# Nanobody edits against reactive intermediate/imine deaminase

The target was reactive intermediate/imine deaminase, a member of an enzyme family that hydrolyzes reactive enamines and imines. The site considered here consisted mostly of loops, with hydrophobic side chains and prolines interspersed among serines and lysines.

Target sequence: MKEVLFSKDAPVPIGPYSQAIKTGNLIFLSGQIGINPSTGSLFTTLEEQFHQIMKNIQAILKISNASLDSIIKTTIFITNMSEFPQINDLYKQYFTSSFPARSTVEVSKLPKSALIEIEAIAWAP

Starting nanobody (VHH): QVQLQESGGGLVQAGGSLRLSCTTSGFTISNGVLSWFRQAPGEEREFVGAIIGSPGAADYADSVKGRFTISRDNAKNTFYLQMNSLKTEDTAVYYCAAMPYGGTVAESNYQYWGQGTQVTVSS

The two are predicted to dock like this:
């Protein structure tokens, strides 16, 4: 059984996708970009986009009573690999016990010309 | 022309129930976000709840969670707000709104609005 997750505190889907799908104890989150949920506009800096992405993920996980520490895998898409050290500094702020498995990939473009997109898989018994 | 029309408002005693309807014309309510907002006199309009997609996942403001339920009937191009366990602070004009092609739930992203229906909850 797959369950569609929807949080009012994250950007609503703008195409044929769900914010997340839960099946059993696994939650598969769609890739998030740094859109301000109050305005619908993308933040302009990498740091702002990163923080907003994590807020979006957190809001979606909360629907299933999960937290950022429930994340077991992230995939980070970026448009400029030279920003990798800054991304590591931002990333480590969001996990309290152990870090998820992670991939980081440079891509030529992201939706709405975003600088970064993060998708996640979480475990929520 | 896209139009939204609320109905079902009225006077109800605290603890009671009321069901609002929002009928749409000029578009099909299938892939957008359909929402209820409310505005008490002298207050800013506040988000009540939204319903998306199929099979219609919904989320609500904390103040109404567990008491209010949004549903829809795609065949009638209508969506509903079922309000249970009403409180005097639920007194407001209730608006339905639609965002046919995505965005955040921020008020500014809703292209279509109804004219509102008054709900008054007496003690």
């Amino acid at each position: 059984m797959k369950e569609v997750l929807f949080s009012k505190d994250a950007p609503v889907p703008i195409g044929p996708y769900s914010q997340a799908i839960k099946t059993g104890n696994l939650i598969f989150l769609s890739g998030q970009i740094g859109i301000n949920p109050s305005t619908g506009s993308l933040f302009t800096t990498l740091e702002e986009q990163f923080h907003q992405i994590m807020k979006n993920i957190q809001a979606i996980l909360k629907i299933s009573n999960a937290s950022l520490d429930s994340i077991i895998k992230t995939t980070i898409f970026i448009t400029n690999m030279s920003e990798f050290p800054q991304i590591n500094d931002l990333y480590k702020q969001y996990f309290t016990s152990s870090f998820p498995a992670r991939s980081t990939v440079e891509v030529s473009k992201l939706p709405k010309s975003a600088l970064i997109e993060i998708e996640a898989i979480a475990w929520a018994p | 022309q896209v139009q939204l029309q609320e109905s079902g408002g009225g006077l109800v005693q605290a603890g009671g129930s009321l069901r609002l309807s929002c009928t749409t014309s000029g578009f099909t309510i299938s892939n957008g976000v359909l929402s209820w907002f409310r505005q008490a006199p002298g207050e800013e309009r506040e988000f009540v709840g939204a319903i998306i997609g199929s099979p219609g996942a919904a989320d609500y403001a904390d103040s109404v969670k567990g008491r209010f339920t949004i549903s829809r009937d795609n065949a009638k191009n209508t969506f509903y707000l079922q309000m249970n366990s009403l409180k005097t602070e639920d007194t407001a004009v209730y608006y339905c709104a639609a965002m046919p092609y995505g965005g955040t739930v921020a008020e500014s992203n809703y292209q279509y609005w109804g004219q509102g229906t008054q709900v008054t909850v007496s003690s």

The starting nanobody could not be placed reliably on the target. Each variant was compared with the reference, meaning the best design up to that point. Residues are numbered sequentially along each chain, not by an antibody scheme. All structures and effects on binding were computed, and none was tested in the laboratory.

## I52L/A58S/G103Y

The I52L/A58S/G103Y variant was predicted to bind much more tightly than the start and became the reference. In CDR2, Leu52 packed against target Phe6 and Pro13, while Ser58 only grazed Phe6. In CDR3, Tyr103 lay against target Ile14 and Lys112, hydrogen-bonded to that lysine, and made a backbone-to-backbone hydrogen bond with target Val12. Tyrosine offers a broad ring and a polar tip that glycine lacks, plausibly suiting this mixed surface, although the variant did not separate the edits' contributions.

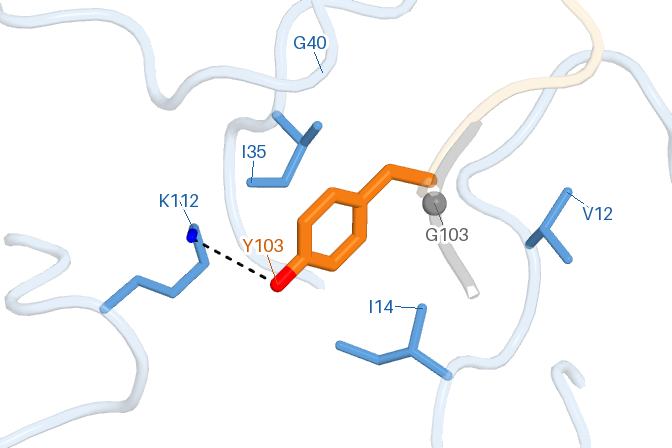
G103Y is shown with the old residue in gray, the new side chain in orange, and target Val12, Ile14, Ile35, Gly40 and Lys112 in blue. Throughout, dashed lines are the polar contacts of just the one model drawn; the text follows the consensus of the predictions, so the two can differ.

## P55M

P55M came out far behind in the prediction. Both proline and methionine at this CDR2 position rested on target Val4, so the contacts did not explain the loss. Proline restricts the backbone, and removing it may have loosened the loop in this sequence background.

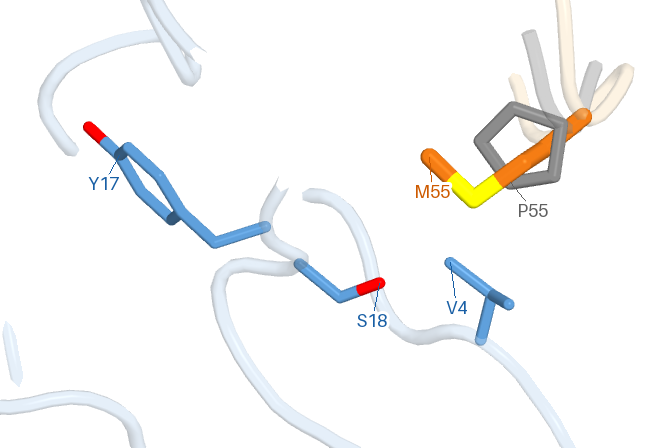
P55M is shown beside target Val4, Tyr17 and Ser18.

## P55T/G102L/Y103E

Together, P55T/G102L/Y103E were predicted to be very harmful, leaving no dependable binding mode. In the reference, Pro55 met target Val4, and Gly102 in CDR3 skimmed target Val12 and Ile14. Leucine added bulk there, while glutamate replaced the neighboring Tyr103 ring with a charge poorly suited to target Ile14. Any attraction to target Lys112 apparently did not compensate.

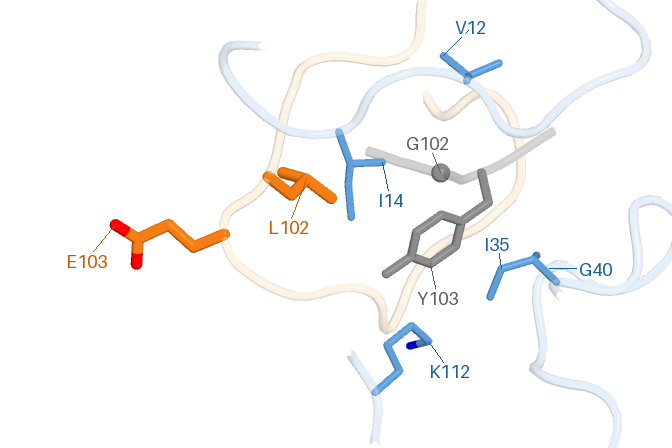
Y103E and G102L are overlaid on the reference pose near target Val12, Ile14 and Lys112.

## L52F

With L52F alone, the nanobody was predicted to bind much more weakly. Leu52 had fitted against target Phe6 and Pro13, whereas the phenylalanine variant had no reliable placement. Both side chains are hydrophobic, suggesting that the larger, flat ring was a poor match in shape.

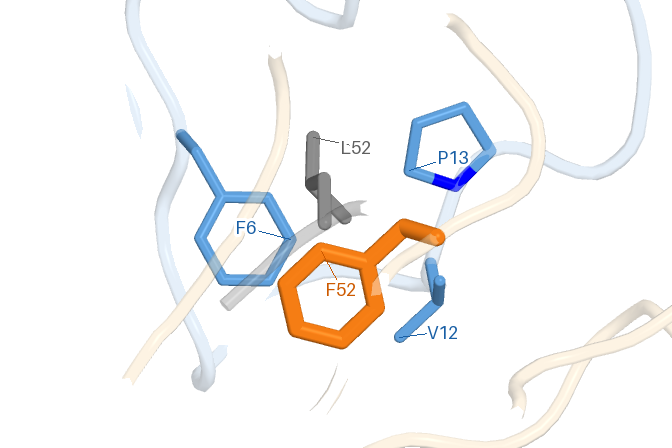
L52F appears with target Phe6, Val12 and Pro13.

## S58D/D59E/Y103P

The prediction put S58D/D59E/Y103P far behind, with its position on the target unresolved. Asp59 in CDR2 had lain along target Phe6, Ser7 and Lys8 and hydrogen-bonded to the Lys8 backbone, a geometry that the longer glutamate might miss. Asp58 introduced charge where serine had brushed target Phe6. Proline at binder position 103 removed both the aromatic ring and the backbone NH, potentially disrupting the pairing with target Val12.

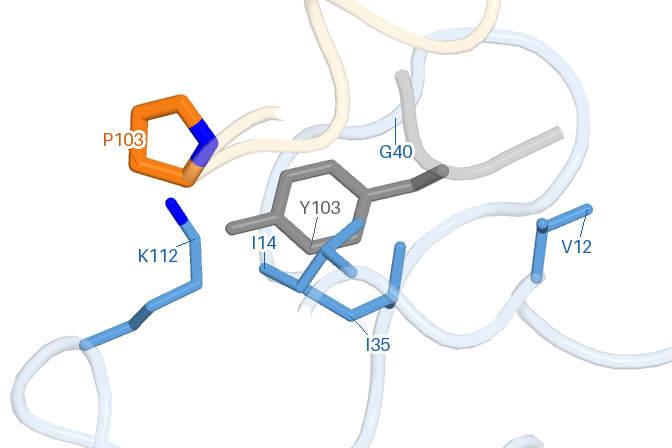
Y103P is superimposed on the reference pose beside target Val12, Ile14 and Lys112.

## N31S/Y103Q/Y110F

Much weaker binding was predicted for N31S/Y103Q/Y110F, which gave no convincing complex. Neither Asn31 in CDR1 nor Tyr110 in CDR3 had maintained contact with the target. Losing the Tyr103 ring from target Ile14 and Lys112 was therefore the most direct explanation, although the other edits could have altered loop shape.

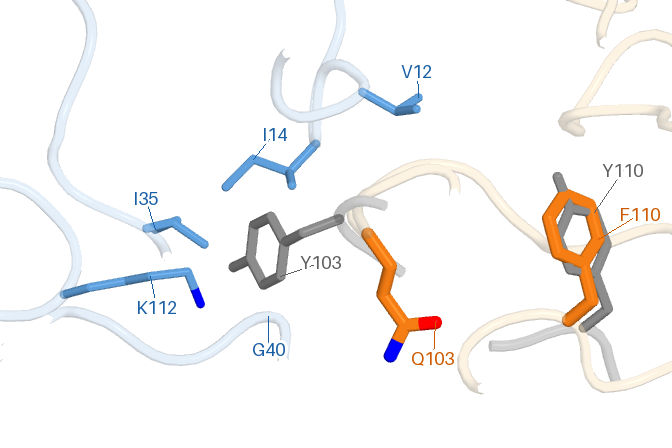
Y103Q and Y110F are drawn with target residues including Val12, Ile14 and Lys112.

## A50S

A50S was predicted to be strongly harmful. The methyl group of Ala50 in CDR2 had packed against target Phe6, and with serine the binding mode became uncertain. A hydroxyl is costly to bury without a hydrogen-bond partner, which may explain why so small an edit mattered beside a nonpolar ring.

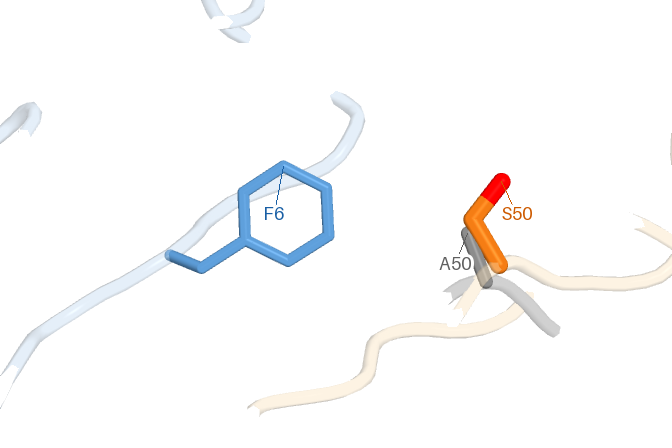
A50S is shown next to target Phe6.

## L52F/G102Y/Y103I

The L52F/G102Y/Y103I variant fell far behind in the prediction and lacked a well-defined placement. It put a large ring where Gly102 had lightly touched target Val12 and Ile14, while Ile103 lacked tyrosine's hydroxyl, a possible partner for target Lys112. Because L52F had been unfavorable alone, the effect of the CDR3 edits could not be distinguished.

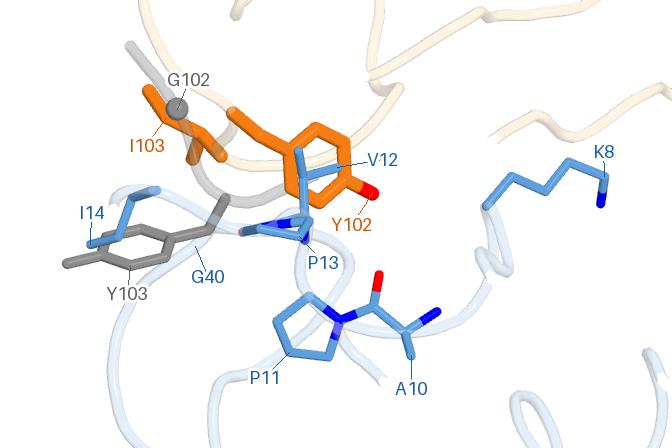
Y103I and G102Y are laid onto the reference pose near target Pro11, Val12, Pro13 and Ile14.

## N31S/L52M/Y103Q

N31S/L52M/Y103Q was predicted to bind far more weakly, and no trustworthy interface emerged. Asn31 had no persistent contact to lose. Flexible methionine may have fitted target Phe6 and Pro13 less well than branched Leu52, and Gln103, though able to hydrogen-bond, offered less surface than tyrosine for covering target Ile14.

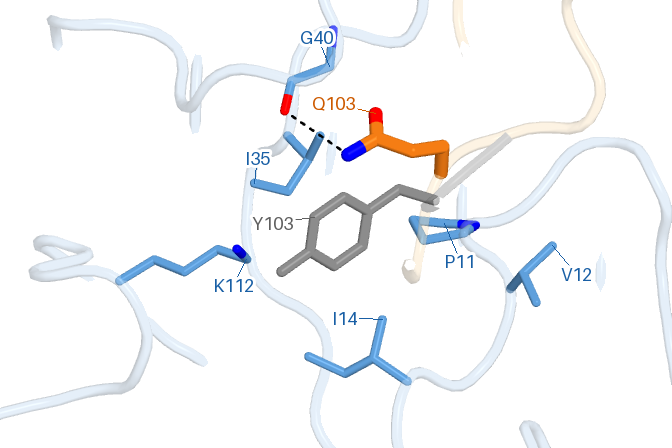
Y103Q appears among target Pro11, Val12, Ile14, Ile35, Gly40 and Lys112.

## D59H

The single edit D59H was predicted to be very harmful. Asp59 had contacted the target from Phe6 through Lys8, but the histidine variant could not be positioned with confidence. A bulkier, mostly neutral ring probably could not reproduce the short carboxylate's hydrogen bond to the Lys8 backbone, or any attraction to that lysine's charge.

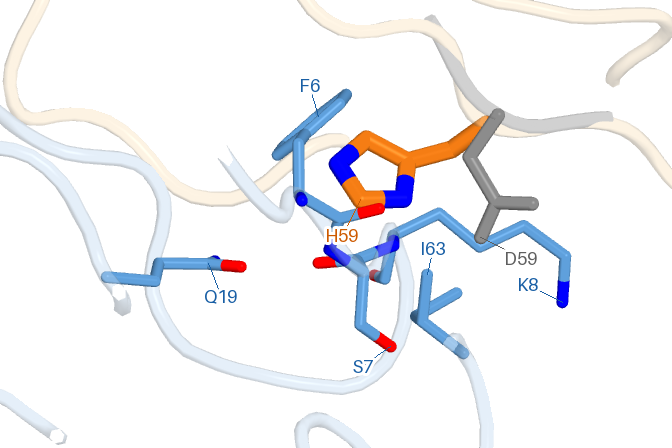
D59H is overlaid on the reference pose with target Phe6, Ser7, Lys8, Gln19 and Ile63.

## L52F/S58A/G102F

In the prediction, L52F/S58A/G102F trailed the reference by a wide margin and had no settled binding mode. Ser58 had made only marginal contact with target Phe6. The likelier difficulties were the added rings, which replaced Leu52 beside target Phe6 and Pro13, and Gly102 beside target Val12 and Ile14.

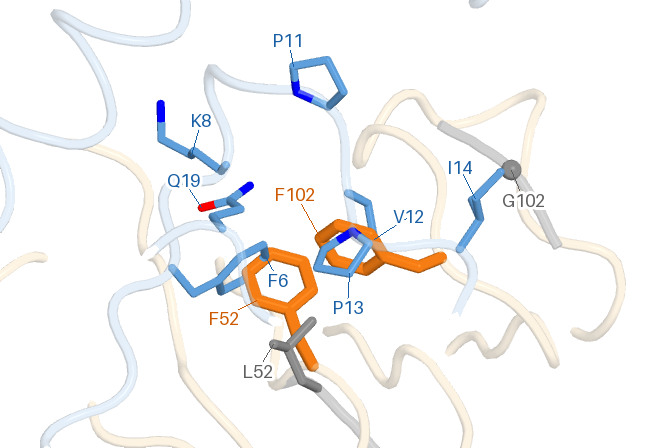
G102F and L52F are superimposed on the reference pose near target Phe6, Val12, Pro13 and Ile14.

## G102L

G102L by itself was predicted to weaken binding greatly. Gly102 had only skimmed target Val12 and Ile14, yet offering those hydrophobic residues a leucine left the complex poorly defined. There may have been too little room for the side chain, or CDR3 may have needed a backbone conformation that favors glycine.

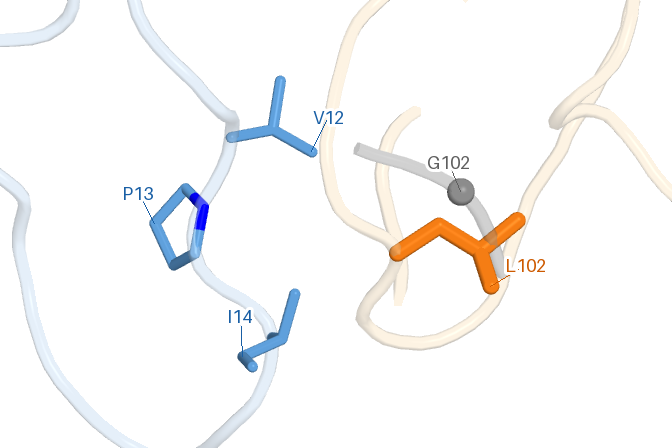
G102L is shown against target Val12, Pro13 and Ile14.

## N31T/A50L/D59Y

The combination N31T/A50L/D59Y came out far behind in the prediction, without a reliable orientation on the target. Asn31 had made no lasting contact, but Ala50 and Asp59 had both met target Phe6. Enlarging both may have crowded that ring and sacrificed the hydrogen bond to the target Lys8 backbone.

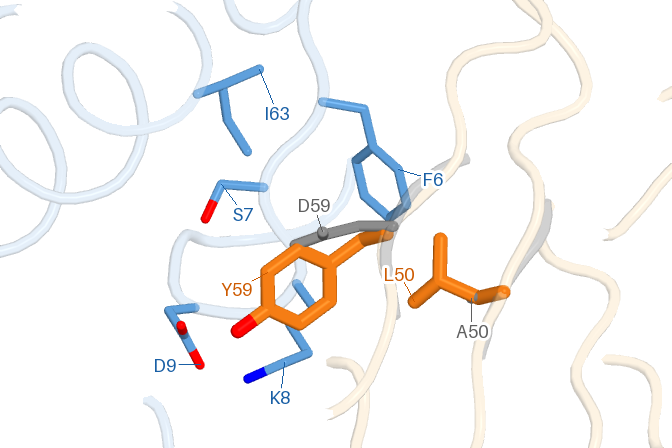
D59Y and A50L are laid onto the reference pose beside target Phe6, Ser7, Lys8 and Asp9.

## V33I/P55M/Y101Q

V33I/P55M/Y101Q was predicted to bind more tightly and became the reference. Ile33 in CDR1 kept valine's contact with target Val12, and Met55 reached target Tyr17 and Ser18 as well as Val4. In CDR3, Gln101 brushed target Ile14, whereas Tyr101 had lacked a consistent contact. Elsewhere, Tyr103 gained packing against target Pro11, and Val105 lost its contact with target Lys8.

P55M alone had been strongly unfavorable, so its effect apparently depended on the accompanying edits or was outweighed by them. The slightly larger Ile33 or smaller Gln101 might have changed how the loops sat on the target.

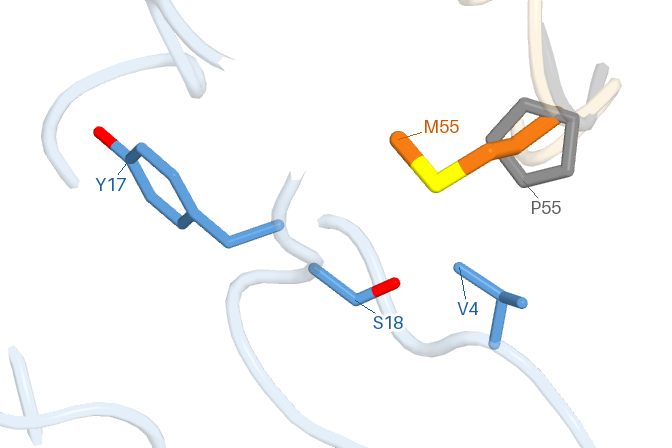
P55M is drawn with target Val4, Tyr17 and Ser18.

## S58A

Restoring the starting alanine with S58A was predicted to be harmless, with essentially no change, and the reference kept Ser58. Either residue only grazed target Phe6. The hydroxyl thus appeared dispensable, suggesting that the earlier gain from I52L/A58S/G103Y owed more to one or both of the other edits.

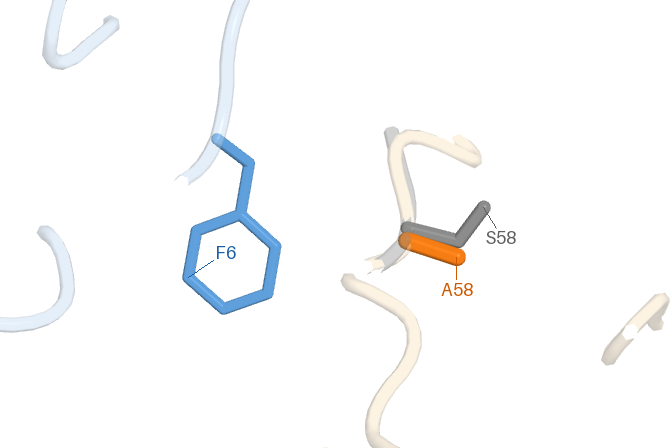
S58A appears beside target Phe6.

## L52M/A57V/D59W

The edits L52M/A57V/D59W were predicted to be highly harmful and left the interface undefined. Leu52 had packed against target Phe6 and Pro13, and Ala57, also in CDR2, against target Val4. Replacing Asp59 removed a negative charge close to target Asp9, but also the residue that hydrogen-bonded to the target Lys8 backbone. That loss, or the added bulk across CDR2, probably outweighed any relief from repulsion.

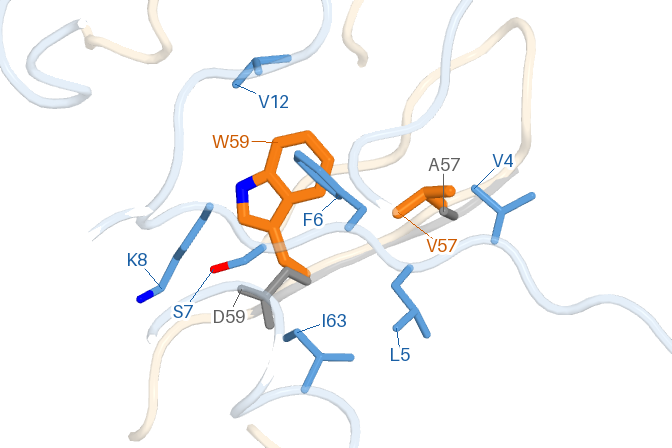
D59W and A57V are overlaid on the reference pose near target Val4, Phe6, Ser7 and Lys8.

## M99A

M99A was predicted to be helpful and was carried forward. Neither methionine nor alanine at this CDR3 position made sustained contact with the target. However, binder Ala57 shifted its packing from target Val4 to Phe6, and binder Asp59 no longer sat close to target Asp9. The benefit was presumably indirect, with the smaller side chain allowing an adjustment that eased repulsion between the aspartates.

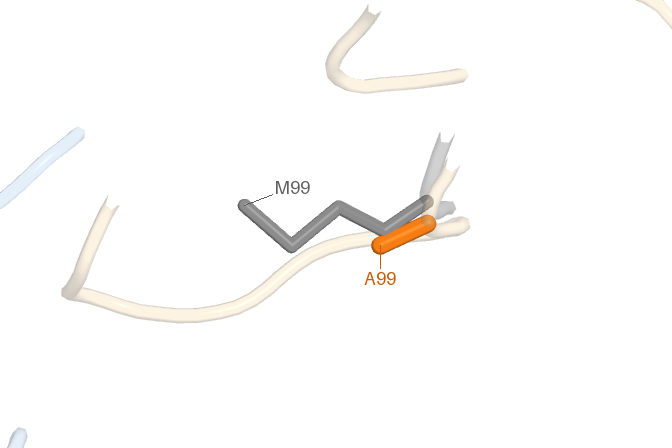
M99A is shown with no target residue near enough to be drawn.

## The final design and the target's preferences

The best design overall carried V33I/I52L/P55M/A58S/M99A/Y101Q/G103Y. It had a confidently modeled interface and was predicted to bind much more tightly than the start.

Final sequence: QVQLQESGGGLVQAGGSLRLSCTTSGFTISNGILSWFRQAPGEEREFVGAILGSMGASDYADSVKGRFTISRDNAKNTFYLQMNSLKTEDTAVYYCAAAPQGYTVAESNYQYWGQGTQVTVSS

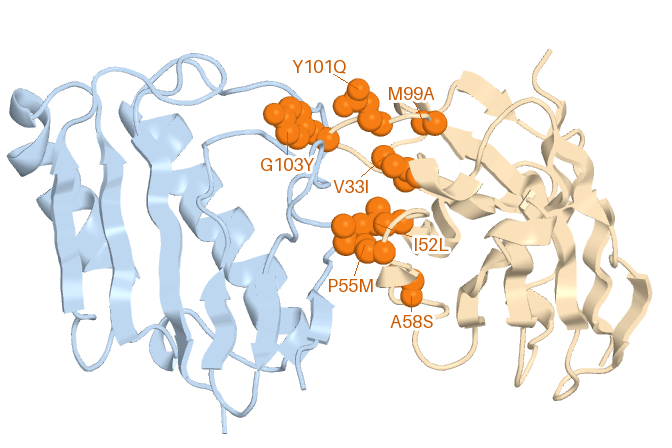
The final complex is shown with the target in pale blue, the binder in pale orange, and side chains that differ from the start as orange spheres.

In the final model, binder Leu52, Ala57 and Asp59 gathered around target Phe6. Asp59 also contacted target Ser7 and Lys8 and hydrogen-bonded to the Lys8 backbone, while framework Phe47 packed against the same lysine. Binder Tyr103 lay against target Pro11, Ile14, Ile35, Gly40 and Lys112 and paired through its backbone with target Val12, which binder Ile33 also touched. Binder Thr104 hydrogen-bonded to the backbone of target Pro37 and Ser38.

Around target Phe6, the predictions favored closely fitting nonpolar side chains, alanine at binder position 50 and leucine at 52, together with a short hydrogen-bond acceptor, aspartate, at 59. Position 58 accepted serine or alanine. In CDR3, they favored a small residue at 99, glycine at 102 and tyrosine at 103, although position 103 was never edited alone. Met55 was favored only in company with Ile33 and Gln101. The predictions argued against a hydroxyl at 50, bulkier side chains at 52, 59 or 102, and combinations that gave up the Tyr103 ring.